Q: The target is a PIN domain-containing protein: MSGALVLDSEGLAKAVQRDREVHEWLVAAREADLPVVTSAAVLVEVMHPRINDAALRWTLSRLRVEPVTQALAQSAAALLRAAGLHGHKYAIDAMLCATALQQPGRVTVLTPDVEDVGLLTAGHTRVVAAKV

The starting binder is a nanobody, numbered sequentially along its chain: QWQLVESGGGLVQAGGSLRLSCTASGFDLESYNTGWYRQTAGNEREWVAFIYPFGKIKYADSVKGRFTISRDNAKNTVYLQMNSLKPEDTAVYYCATRRLYSPEIASWGQGTPVTVSS

Here is the predicted structure of the unmutated complex.
Amino acid sequence: MSGALVLDSEGLAKAVQRDREVHEWLVAAREADLPVVTSAAVLVEVMHPRINDAALRWTLSRLRVEPVTQALAQSAAALLRAAGLHGHKYAIDAMLCATALQQPGRVTVLTPDVEDVGLLTAGHTRVVAAKV
Amino acid sequence: QWQLVESGGGLVQAGGSLRLSCTASGFDLESYNTGWYRQTAGNEREWVAFIYPFGKIKYADSVKGRFTISRDNAKNTVYLQMNSLKPEDTAVYYCATRRLYSPEIASWGQGTPVTVSS
Repeated sequence: MSGALVLDSEGLAKAVQRDREVHEWLVAAREADLPVVTSAAVLVEVMHPRINDAALRWTLSRLRVEPVTQALAQSAAALLRAAGLHGHKYAIDAMLCATALQQPGRVTVLTPDVEDVGLLTAGHTRVVAAKV
Repeated sequence: QWQLVESGGGLVQAGGSLRLSCTASGFDLESYNTGWYRQTAGNEREWVAFIYPFGKIKYADSVKGRFTISRDNAKNTVYLQMNSLKPEDTAVYYCATRRLYSPEIASWGQGTPVTVSS
């Protein structure tokens, strides 16, 4: 069956930090044979000088990092326009939501900002957000 | 605001069946551990059945084989089908949600009473 678990910046950072709740999400996705996905744009927010490089590499090896193509960027811009949001503040969120919408089937996005994801994916009921 | 509304409780004879429903508003049930607890007179609430994100299900030993939990994501509703009911199943049944790793229940329903007569 199709579907995916999508990590925003906080979801990925918590996966690197071995946060217990995010770990339980990763276990649930593995048990359900669902891919775990993030956007390459998210790496810009997560990769800072103090990050544990070995933990990051280990984490990334267990998930799919989707590229930001021109088509994906155009889709993200369309999401921002429909939601009435400014690109300079919400660009990475929009690229992540566009990545989520490229995944087939039922998609769950891990995020602290459930409302923002809801606005960006409004009308796409197969995408749901879960707060982390 | 998050709300859970139960329905389906009532009086039934031993050996009978009931189906409880719990409909959520303000959030998506499938993003949380959602399930049923029950409380008998003089006791603490005890868990009965849970459905997890992505469909994993767990039951208390006392109800295995008799109760079935299910979820309809389109209706944002979780069900508890209770078959082969016994007088000891008499309780107030509560729908509840929690985050995957949290000791706290994030939301409770108001409860729906179930009475099983002999």

Where do they meet?

A: Every structure and binding effect here is inferred by computation, not measured. The target offers a helix running through Arg20, Glu21, Trp25 and Ala32, beside strands carrying Leu5, Thr108 and Val128 to Lys131. The binder's CDR1 lies against the Val128 strand, CDR2 covers a largely hydrophobic patch around Trp25, and CDR3 meets the helix near Glu21.

Q: Does R99K hurt the nanobody's binding?

A: Yes, it is predicted to hurt. In CDR3, Arg99 rests against the target's Glu21 and forms a salt bridge with it. Lysine keeps the charge, yet the variant has no reliable pose, so arginine's reach or broad guanidinium group may matter.

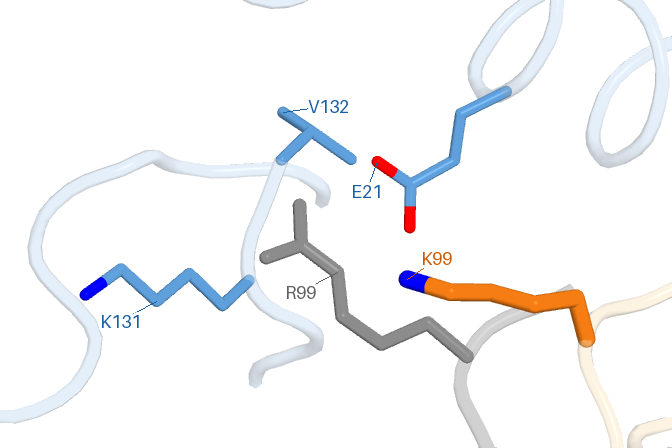
R99K beside target Glu21, Lys131 and Val132, with the old side chain gray, the new one orange and target residues blue. In every panel, a dashed line is a polar contact in that particular model; some don't hold up in repeat predictions, and the text doesn't count them.

Q: With P53S, is binding tightened or loosened?

A: Loosened, by the look of the prediction. Pro53 in CDR2 leans on the target's Trp25, and with serine the binder cannot be placed confidently. Serine probably gives up both a nonpolar contact and proline's restraint on the loop.

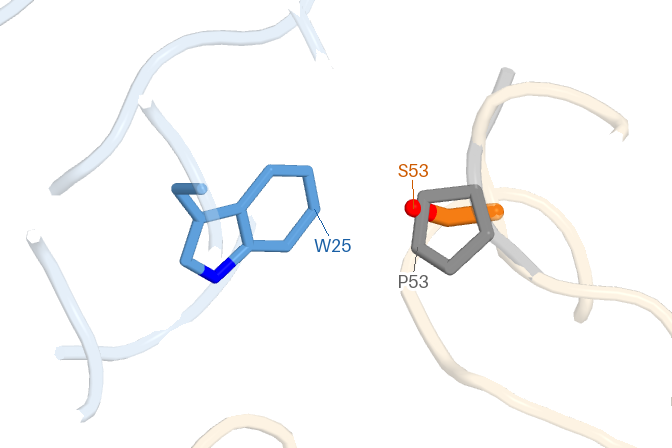
P53S laid onto the parent's pose, beside target Trp25.

Q: Does F54V disrupt association with the target?

A: Yes, predicted association is disrupted. Phe54 in CDR2 nestles among the target's Leu5, Trp25, Ala28, Ala29, Ala32, Leu34 and Thr108. No convincing complex emerges with valine, which is hydrophobic but presumably too short to fill this pocket.

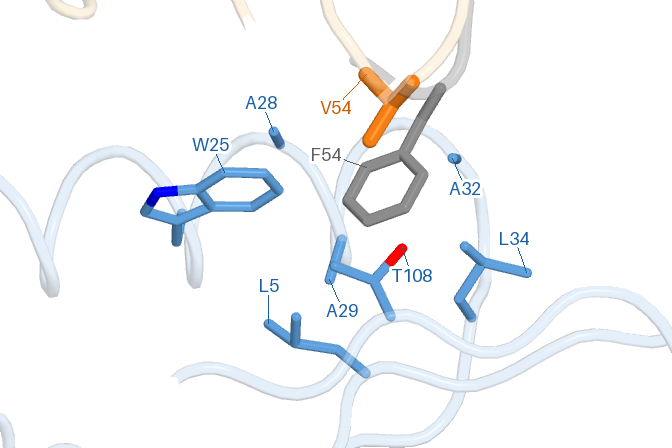
F54V laid onto the parent's pose, among target Leu5, Trp25, Leu34 and Thr108.

Q: Is the F54Y variant expected to bind less well than the parent sequence?

A: Yes, weaker binding is predicted. The ring survives, but the binding mode becomes uncertain. The added hydroxyl is probably unwelcome in the mostly nonpolar pocket that phenylalanine occupies.

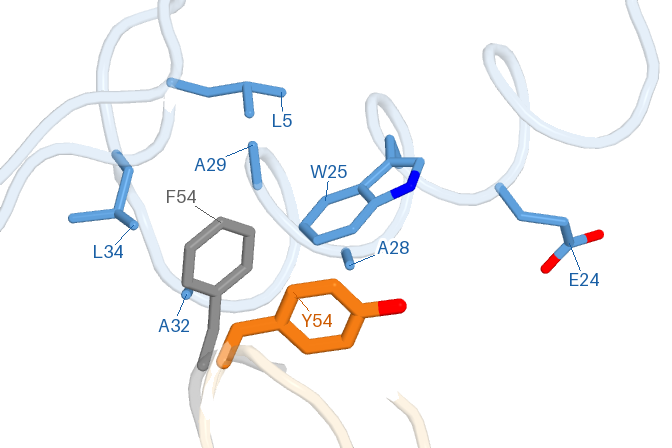
F54Y laid onto the parent's pose, among target Leu5, Trp25, Ala28 and Leu34.

Q: Does S31D hurt binding?

A: Yes, modelled binding suffers. Ser31 in CDR1 hydrogen-bonds to the backbone of the target's Ala129 and touches Ala130. Aspartate leaves no dependable pose, perhaps because a charge is costly to bury against this strand.

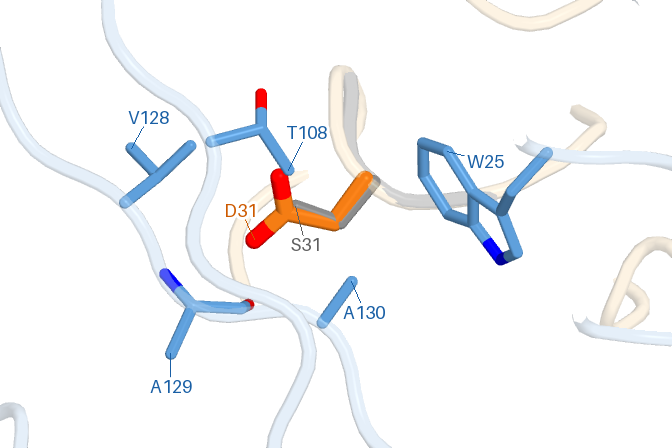
S31D laid onto the parent's pose, near target Trp25, Val128, Ala129 and Ala130.

Q: With S31R, is binding tightened or loosened?

A: Loosened, according to the prediction. The pose is again too uncertain to say what replaces serine's contacts. Since both charges fare worse, the spot seems to prefer something compact and neutral.

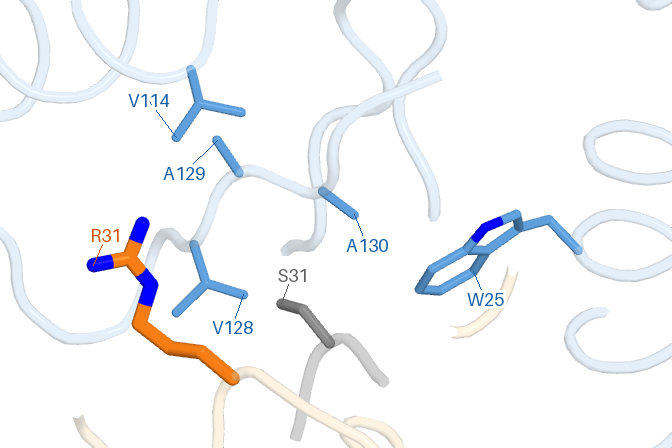
S31R near target Trp25, Val114, Val128, Ala129 and Ala130.

Q: Does Y101G disrupt association?

A: No, predicted association is greatly promoted, and this variant becomes the parent sequence. Tyr101 in CDR3 lies against the target's Arg20 and Glu21, whereas Gly101 hydrogen-bonds to Arg20 through its own backbone. Removing the side chain may relieve crowding or let the loop bend to fit the helix.

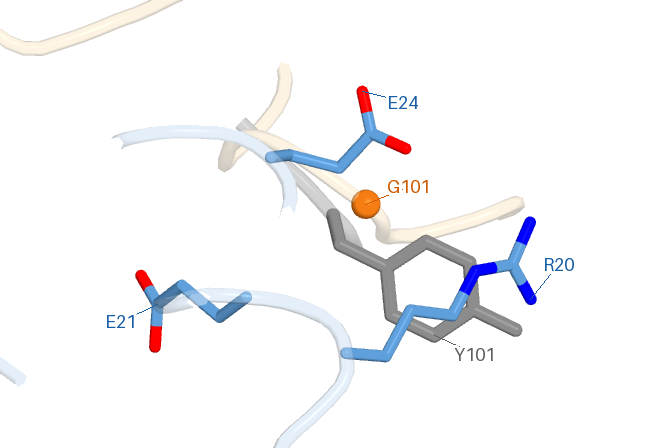
Y101G beside target Arg20, Glu21 and Glu24.

Q: Is E30D predicted to bind less well than this parent sequence?

A: Yes, weaker binding is expected. Glu30 in CDR1 forms a salt bridge with the target's Arg106 and packs against both it and Val128. Asp30 keeps only the bridge, and the binder's Ser31 loses touch with target Ala130. Glutamate's extra methylene apparently allows pairing and packing together.

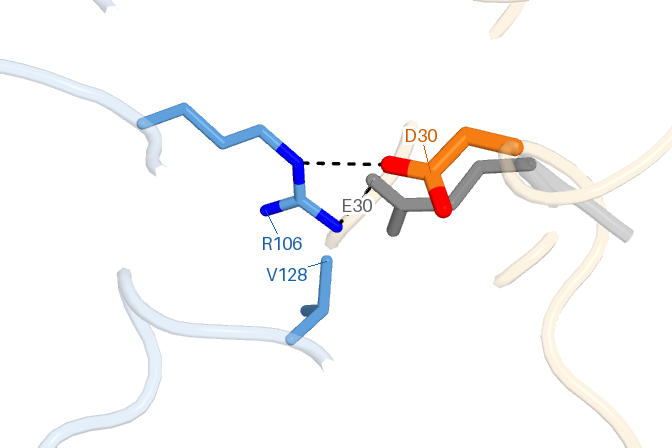
E30D beside target Arg106 and Val128.

Q: Does F54Y hurt binding now that Gly101 is present?

A: Yes, it is predicted to hurt here too. Tyr54 stays in the pocket but loses the target's Leu5 and Thr108, suggesting that the hydroxyl keeps the ring from seating fully. The binder's Tyr32 gains a hydrogen bond to the backbone of target Lys131, and its Arg99 gains packing against Glu21, but these do not compensate.

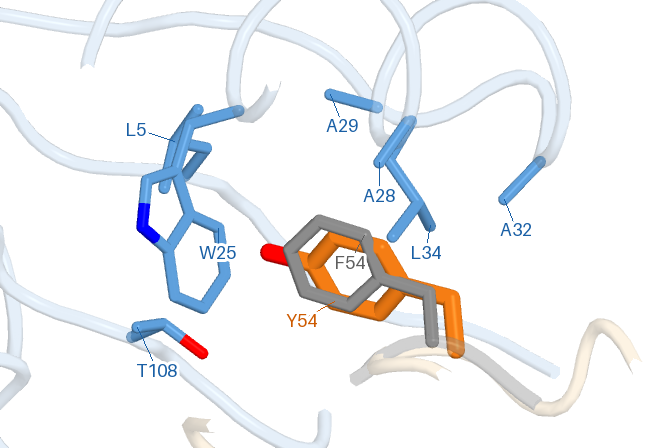
F54Y among target Leu5, Trp25, Leu34 and Thr108.

Q: With S31V, is binding tightened or loosened?

A: Tightened, by the look of the model, so the mutation joins the parent sequence. In the Gly101 background, Ser31 touches the target's Trp25 and Ala130. Val31 keeps both and adds Val128. A small hydrophobic group plausibly suits these neighbors better than serine, aspartate or arginine.

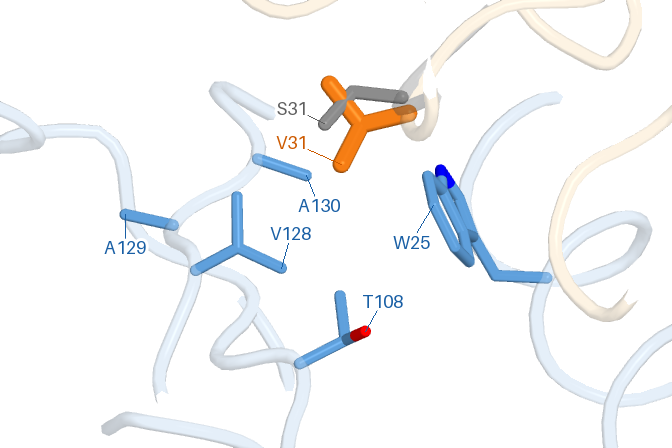
S31V near target Trp25, Val128 and Ala130.

Q: Does F54M disrupt association?

A: Yes, computed association weakens. Met54 retains the target's Leu5, Trp25, Ala28 and Ala29 but loses Ala32, Leu34 and Thr108, although the binder's Lys56 gains packing against target Glu31. A flexible chain seems to fill the pocket less completely than a phenyl ring.

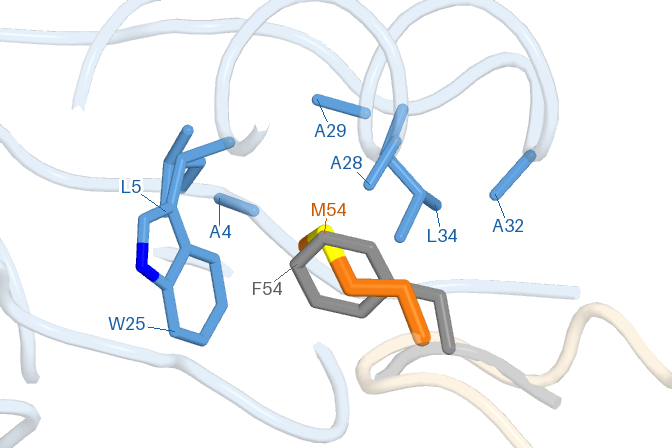
F54M among target Leu5, Trp25, Ala28 and Ala29.

Q: Would G101E be expected to bind less well than the parent sequence?

A: Yes, far weaker binding is predicted. Gly101 now only grazes the target's Arg20 and Glu24, yet glutamate leaves no credible pose. As with tyrosine, a side chain may obstruct the loop's fit, and the target's Glu21 and Glu24 could also repel this one.

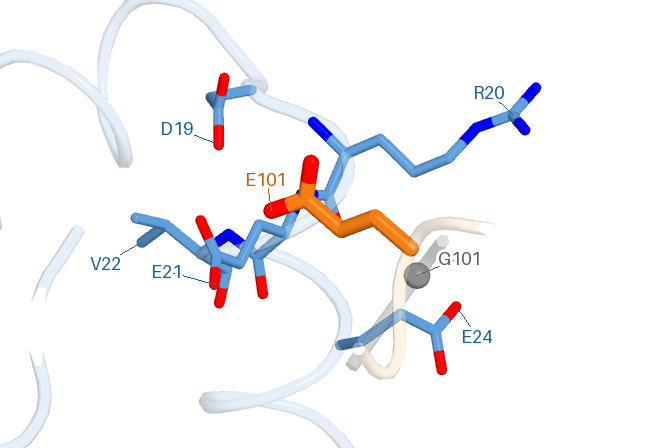
G101E laid onto the parent's pose, near target Arg20, Glu21 and Glu24.

Q: Does P53F hurt binding?

A: Yes, predicted binding suffers badly. Proline's contact with target Trp25 gives way to an unresolved binding mode. With both serine and phenylalanine worse, the position probably depends on proline's compact shape and backbone constraint.

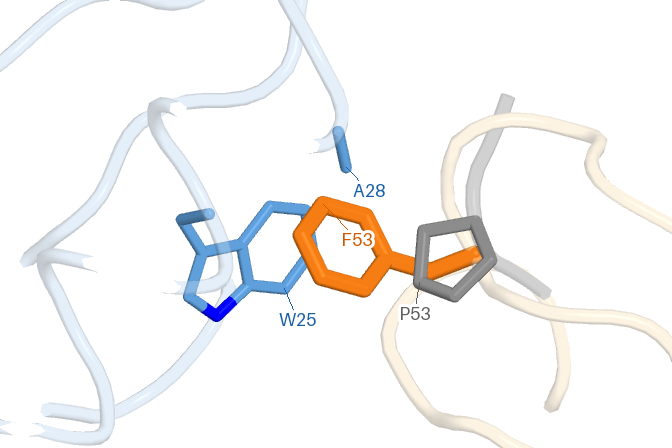
P53F laid onto the parent's pose, beside target Trp25 and Ala28.

Q: With D28T, is binding tightened or loosened?

A: Seemingly neither, in the prediction. Asp28 in CDR1 rests on the target's Val128, which Thr28 merely brushes, while the binder's Glu30 shifts its packing from Val128 to Arg106. The charge at position 28 appears dispensable, but the parent sequence keeps aspartate.

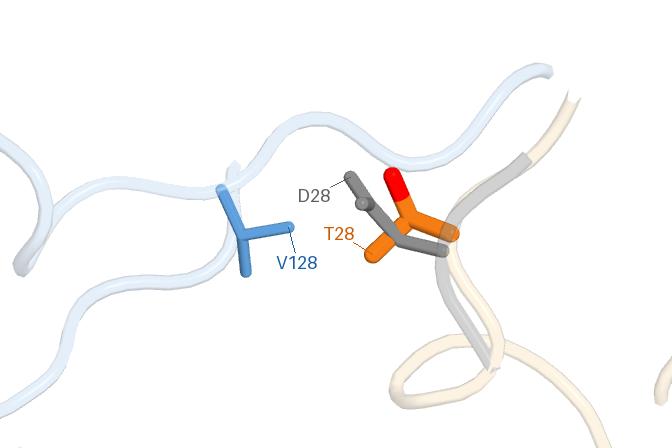
D28T beside target Val128.

Q: Does L100M disrupt association?

A: No, predicted association is essentially unaffected, and leucine stays. Either CDR3 side chain lies against the target's Glu24 and Trp25, though with methionine the binder's Glu30 slips off target Val128. Similar size and hydrophobicity probably explain the tolerance.

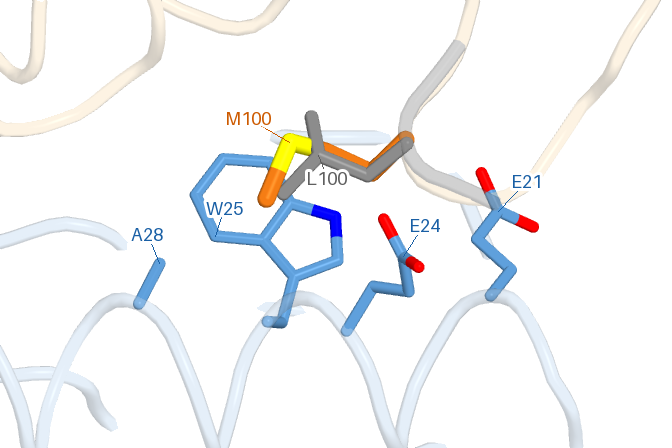
L100M near target Glu21, Glu24, Trp25 and Ala28.

Q: Is N33I expected to bind less well than the parent sequence?

A: No; better binding is predicted, and the mutation is kept. Neither Asn33 nor Ile33 in CDR1 touches the target consistently, so contacts do not explain the gain. An indirect effect on loop shape is possible.

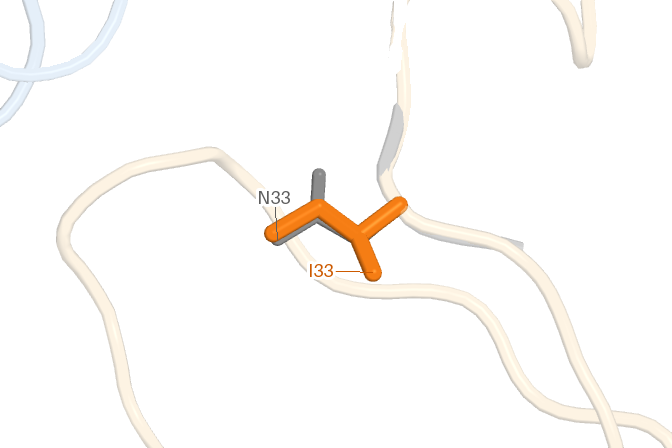
N33I, with no target residue close enough to be drawn.

Q: Which variant is best overall?

A: S31V+N33I+Y101G, which has a confidently modelled interface and is predicted to bind far better than the start: QWQLVESGGGLVQAGGSLRLSCTASGFDLEVYITGWYRQTAGNEREWVAFIYPFGKIKYADSVKGRFTISRDNAKNTVYLQMNSLKPEDTAVYYCATRRLGSPEIASWGQGTPVTVSS

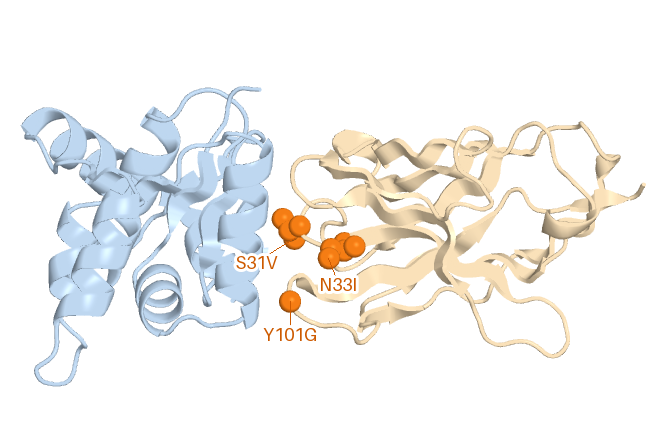
The whole final complex, target pale blue and binder pale orange, with the S31V+N33I+Y101G side chains as orange spheres.

Q: What does this target want from a binder?

A: The predictions favor a hydrophobic center around the target's Trp25. The binder supplies Phe54 to fill the pocket, Pro53 beside it, a small nonpolar Val31 toward the strand, and leucine or methionine at 100. Salt bridges flank this center: binder Glu30 to target Arg106, binder Arg99 to target Glu21, and binder Lys56, which no variant tests, to target Glu31. The predictions also favor glycine at binder position 101 and isoleucine at 33, while 28 accepts aspartate or threonine.

They disfavor charge at 31, serine or phenylalanine at 53, tyrosine or glutamate at 101, and a smaller, more flexible or hydroxyl-bearing side chain at 54. Even the charge-preserving E30D and R99K are predicted to weaken binding, so shape appears to count alongside charge.